# Shaping a nanobody against an Azospirillum ACT domain protein

The surface this nanobody covers is mostly β-sheet, with small, nonpolar and charged side chains lying close together, plus a helical stretch near the C-terminus. It belongs to an ACT domain-containing protein from Azospirillum.

Target sequence: MSTLLNTVSTAATPMSAPDARPTAPGRQVAFSLLADADPGTLPRILELVAKRGHVPLSLRSDCIGDSLAIEMKVGDLPQAETDHICRCLSQIPMVARVTVTDVTADSAALLAAAE

Starting nanobody: EVQLVESGGGLVQPGGSLRLSCAASGRSISNYVLAWYRQAPGKGRELVAGIPMFHQTAYADSVKGRFTISRDNAKNTLYLQMNSLRPEDTAVYYCAAREPENGEIVRIGEAYFDYWGQGTLVTVSS

Numbering is sequential along each chain and follows no antibody scheme. Every structure and outcome here is computed rather than measured.

At the start, the binder's CDR2 lies across the sheet around target S32 and E71, while CDR3 pairs its backbone with target V98 and V100. Each step makes one change to the binder, working from the best design so far, the incumbent.

## Step 1: F54I

Can isoleucine stand in for phenylalanine in CDR2? F54I underperforms in silico and is dropped. The original ring rests against target S32, L33, A69 and E71, whereas the variant cannot be placed reliably. A smaller, branched side chain may cover this patch poorly.

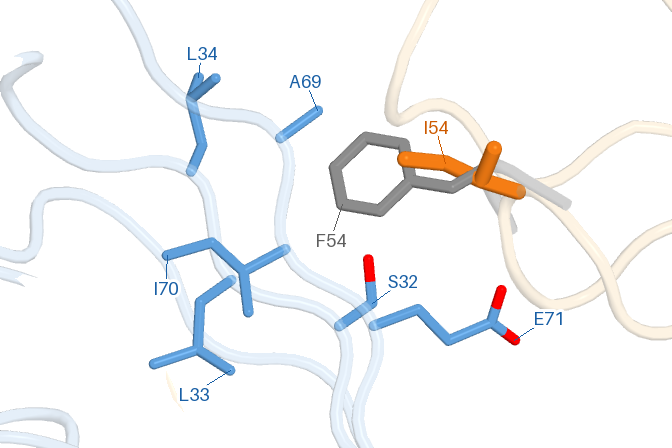
F54I beside target S32, L33, A69 and E71, with the old side chain gray, the new one orange and target residues blue. Throughout, dashed lines are the polar contacts of just the one model drawn; only those that persist from model to model count as bonds in the text.

## Step 2: N102D

What does a negative charge do at this CDR3 position? N102D is predicted to diminish binding. Asparagine hydrogen-bonds to the backbone of target V98, but the variant's placement is too uncertain to show what aspartate does.

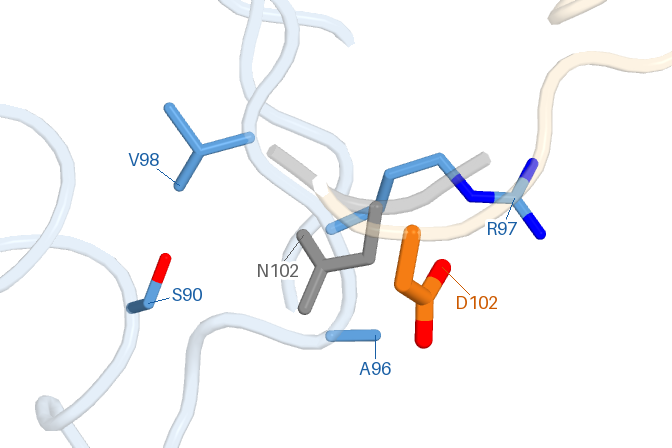
N102D overlaid on the earlier pose, near target S90, R97 and V98.

## Step 3: P100Y

How does tyrosine compare with the proline in CDR3? Predicted binding is reduced with P100Y, and no dependable pose emerges. Proline only grazes target R97 and T99, so its value may lie in restraining the loop.

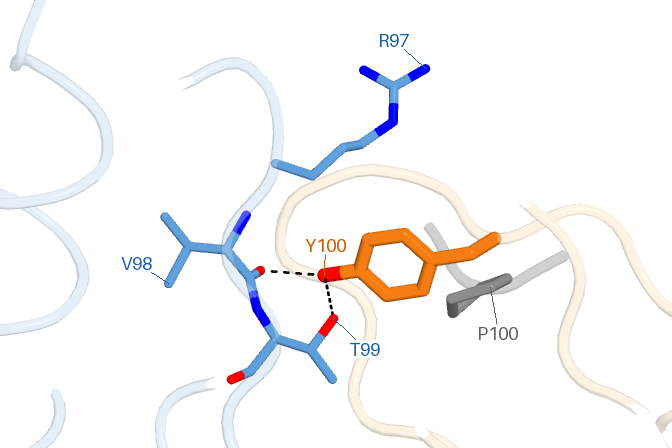
P100Y with target R97, V98 and T99.

## Step 4: E104Y

What about tyrosine farther along the loop? E104Y underperforms by a wide margin in silico, leaving the binding mode unresolved. The glutamate's contact is a backbone-to-backbone hydrogen bond with target V100, which does not explain why the side chain matters so much.

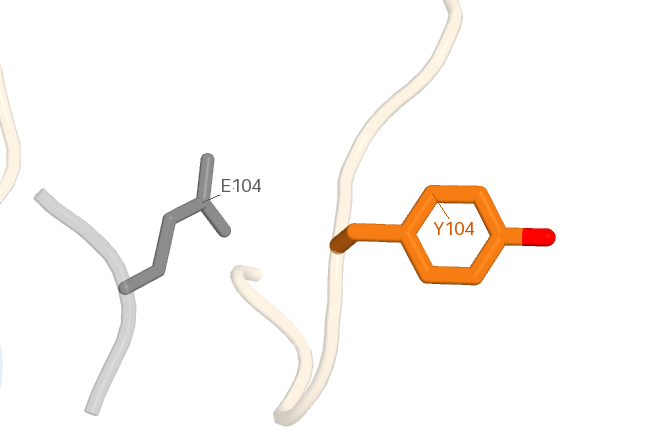
E104Y overlaid on the earlier pose.

## Step 5: G109I

Is there a use for a side chain at binder position 109? G109I is predicted to destabilize the complex, so the starting design remains the incumbent. Glycine skims target A109, L110, A112 and A113. The variant has no trustworthy pose, though branching so near the backbone could hamper the loop.

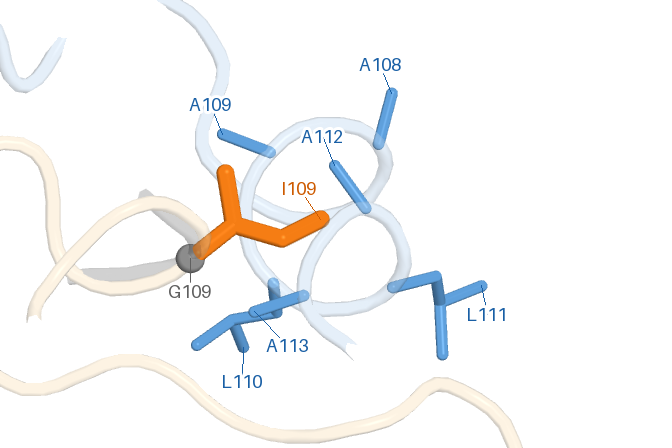
G109I overlaid on the earlier pose, beside target residues A108 to A113.

## Step 6: H55F

What happens when a polar ring in CDR2 becomes nonpolar? H55F is predicted to boost binding and becomes the incumbent. Histidine hydrogen-bonds to target R60 and D62 and makes a backbone hydrogen bond to E71. Phenylalanine gives up these bonds and lies against all three residues, plus target A69.

Charged side chains have carbon stems, and covering them may be worth more here than the polar bonds. Elsewhere, binder Q56 meets target T101, while binder L47 and A58 leave target L110.

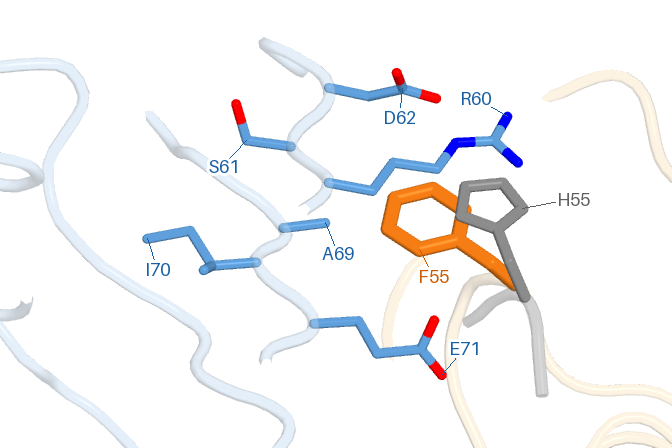
H55F with target R60, D62, A69 and E71.

## Step 7: Q56L

Does the next position prefer glutamine or leucine? Q56L outperforms the incumbent in silico and is carried forward. Glutamine hydrogen-bonds to target S32, E71 and T101. Leucine cannot, but it stays against E71 and T101 and reaches target A30 and V103. The added hydrophobic contact plausibly outweighs bonds that water could also supply.

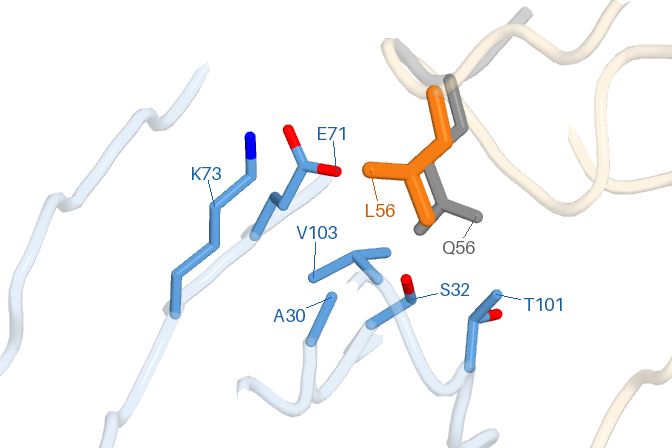
Q56L with target A30, S32, E71, T101 and V103.

## Step 8: E99W

How does tryptophan fare in place of this CDR3 glutamate? E99W sharply reduces predicted binding and is discarded. A salt bridge to target R97 gives way to simple contact with the ring. Binder N31 also loses its hold on target L34 and R97, and binder L56 leaves target V103.

New links, from binder P100 to target R97 and binder R107 to target D102, do not compensate. The scattered shifts suggest that the bulky ring disturbs the surrounding fit.

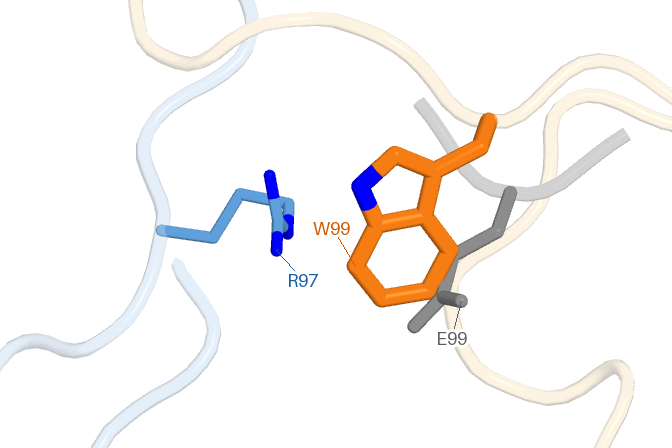
E99W beside target R97.

## Step 9: M53G

What if a CDR2 side chain is removed altogether? M53G is predicted to stabilize the complex and is kept. Methionine leans on target S32, while glycine hardly reaches S32 or E71. Yet binder F54, F55 and L56 each gain a backbone hydrogen bond to target E71, although L56 loses target A30. Glycine's small size or flexibility probably lets the loop settle around the glutamate.

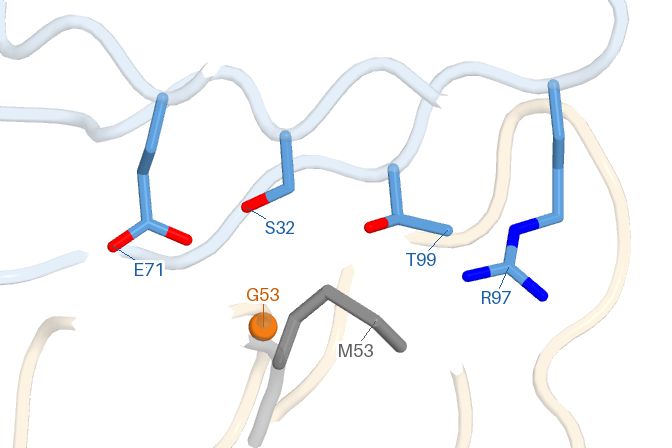
M53G with target S32, E71, R97 and T99.

## Step 10: E99I

Does isoleucine suit binder position 99? Predicted binding is essentially unchanged with E99I, so glutamate stays. In this incumbent, glutamate only brushes target R97, and isoleucine does the same, so there seems little to lose. Binder L56 gains contact with target K73, to no evident benefit.

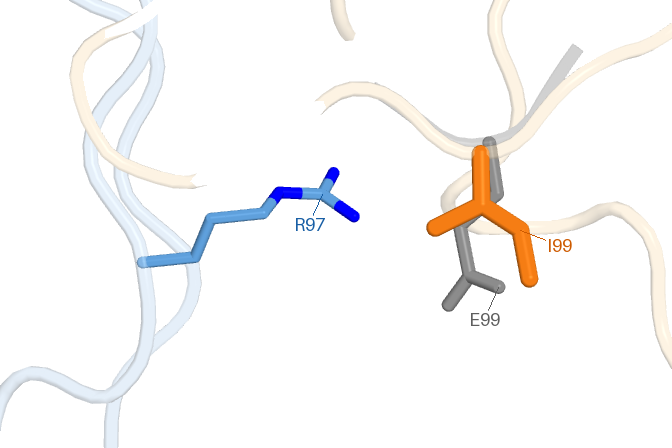
E99I beside target R97.

## Step 11: I108L

Does moving a methyl branch matter? I108L improves predicted binding and becomes the incumbent. By this stage, isoleucine has no consistent contact with the target. Leucine nestles against target L111 and forms a backbone-to-backbone hydrogen bond with it.

Binder K64, in the framework, also bonds to the backbone of target D106, and binder L56 meets target K73. Branching farther from the backbone may help CDR3 approach the C-terminal helix.

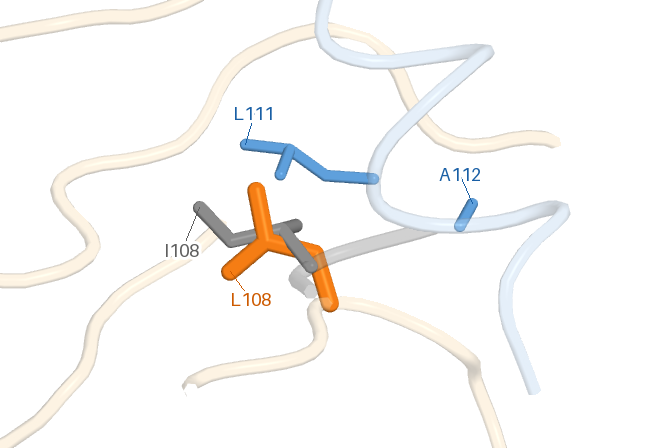
I108L with target L111 and A112.

## Step 12: Y59T

What follows from shrinking a CDR2 tyrosine to threonine? Y59T performs about level with the incumbent in silico and is not adopted. A backbone pairing with target A108 gives way to faint contact with target D106 and S107, and binder L56 slips off target K73. Neither lost contact appears essential.

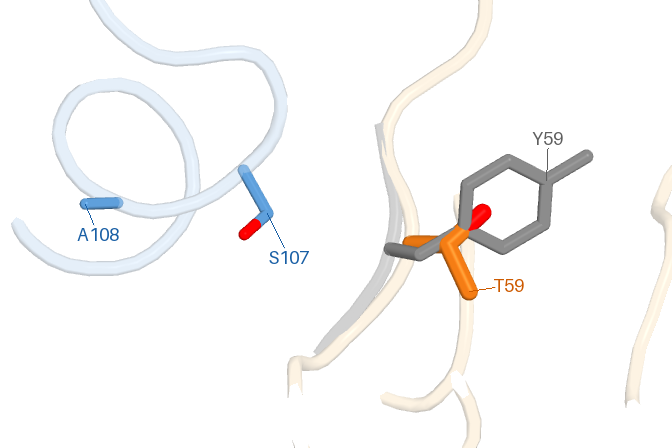
Y59T with target S107 and A108.

## Step 13: A58M

Would a longer side chain next door help? A58M leaves predicted binding much the same, and alanine stays. Alanine touches target A108, while methionine also spreads over target D106, S107 and L111. The cost of ordering a flexible side chain may cancel the extra contact.

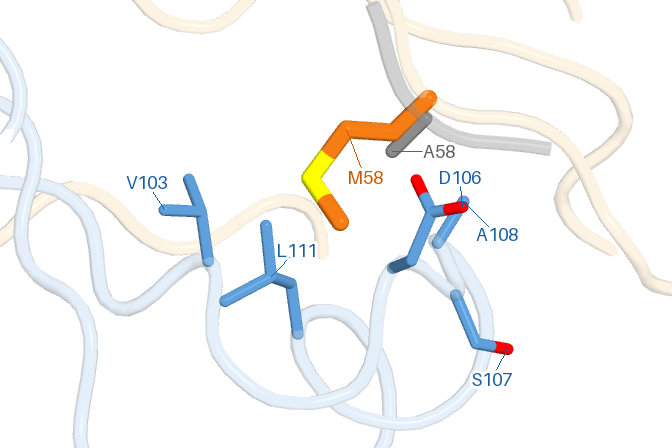
A58M with target D106, S107, A108 and L111.

## Step 14: N102D

How does aspartate behave on the current incumbent? This time N102D is neutral in silico, and it is not kept. Both residues hydrogen-bond to target S90 and the V98 backbone and sit against target R97, though binder L56 loses target K73. The contrast with step 2 suggests that the effect depends on the rest of the interface.

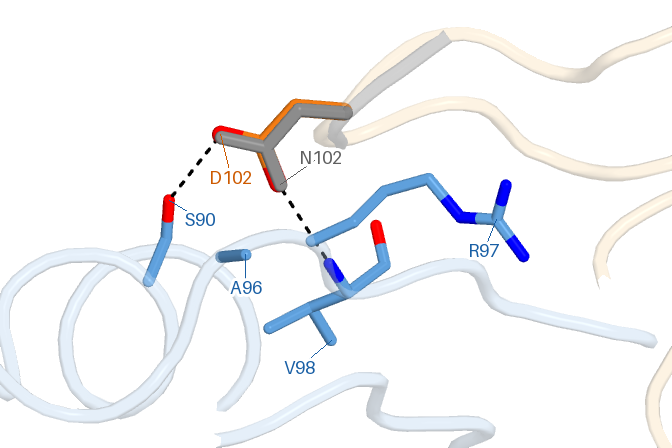
N102D with target S90, R97 and V98.

## Step 15: G103L

Can leucine replace the glycine that pairs with the target strand? G103L makes no clear difference to predicted binding, so the incumbent stands. Leucine preserves the backbone bond to target V98 and adds contact with target C86, R87 and S90. Two losses may offset that gain: binder N102's bond to S90 and binder L56's contact with target K73.

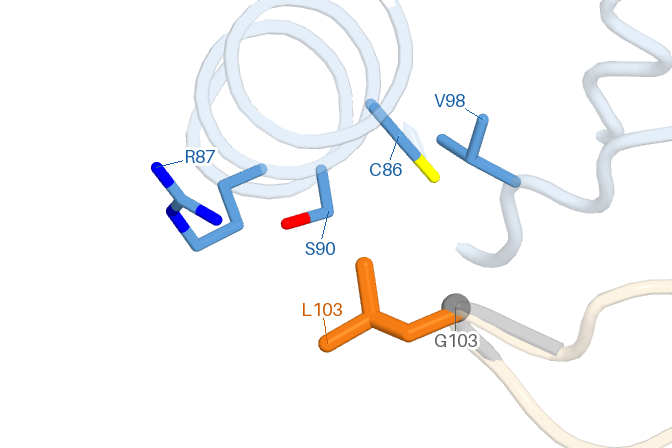
G103L with target C86, R87, S90 and V98.

## Step 16: N102L

What does a nonpolar residue do at binder position 102? N102L is predicted to diminish binding and is set aside. Leucine still touches target S90 and R97 but cannot hydrogen-bond to S90 or the V98 backbone. Asparagine and aspartate both make those bonds in this background, which suggests that polarity matters here.

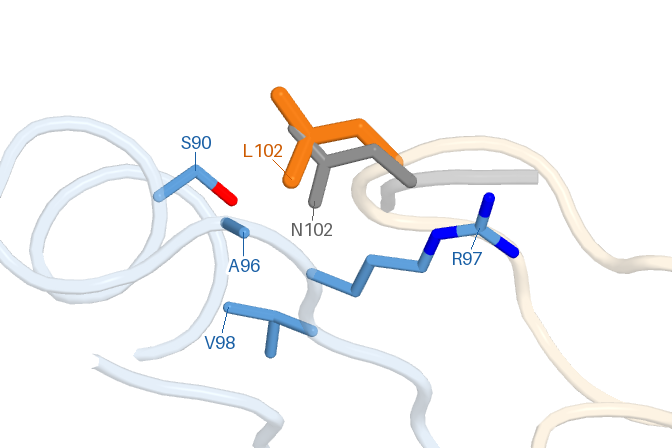
N102L with target S90, R97 and V98.

## Step 17: E101R

Does reversing a CDR3 charge shift the balance? E101R roughly matches the incumbent in silico and is not retained. Either side chain makes only glancing contact with target R97, V98 and T99, so the charge probably faces mostly solvent. Binder L56 again loses target K73.

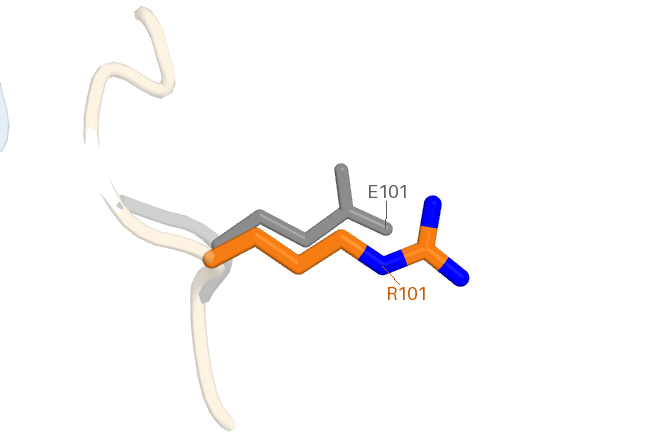
E101R in the binder's CDR3.

## Step 18: G109R

How does arginine fare at binder position 109? Predicted binding holds about steady with G109R, and glycine stays. Glycine lightly touches target L111, A112 and E115, whereas arginine rests on A112, and binder L56 parts from target K73. Size alone seems not to explain step 5, although both the side chain and the incumbent differ here.

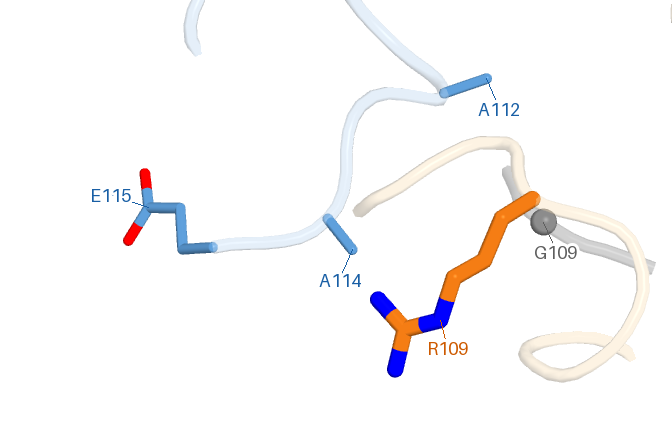
G109R with target A112, A114 and E115.

## The resulting design: M53G/H55F/Q56L/I108L

The best design carries M53G/H55F/Q56L/I108L. It far outperforms the start in silico, and its interface is predicted with confidence.

Final sequence: EVQLVESGGGLVQPGGSLRLSCAASGRSISNYVLAWYRQAPGKGRELVAGIPGFFLTAYADSVKGRFTISRDNAKNTLYLQMNSLRPEDTAVYYCAAREPENGEIVRLGEAYFDYWGQGTLVTVSS

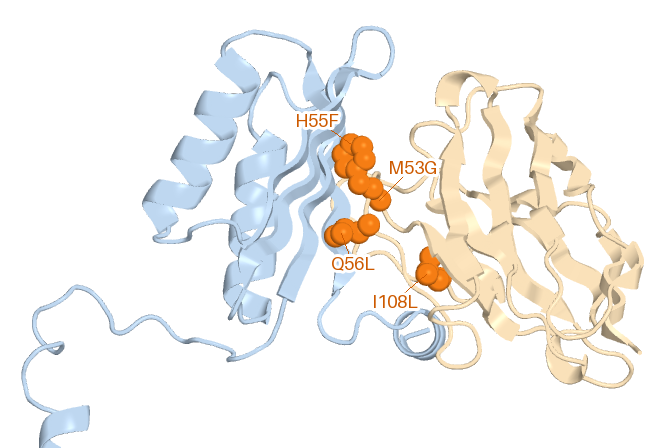
The whole final complex, with the target pale blue, the binder pale orange and the side chains that differ from the start as orange spheres.

## What this target wants from a binder

On the sheet, the predictions favor a hydrophobic CDR2 whose backbone can bond to target E71. That means glycine at binder position 53, phenylalanines at 54 and 55, and leucine at 56, even though several nearby target residues are charged.

In CDR3, they favor backbone pairing of binder G103, E104 and V106 with target V98 and V100. Binder position 102 does best with a small hydrogen-bonding side chain, asparagine being the safer choice, and leucine at 108 engages target L111 in the helix.

The predictions argue most strongly against tryptophan at binder position 99 and tyrosine at 104. They also disfavor F54I, P100Y, N102L and G109I in the backgrounds tested. Larger side chains at binder positions 58, 103 and 109 can touch more of the target without improving predicted binding, so added contact alone is a poor guide to a better design.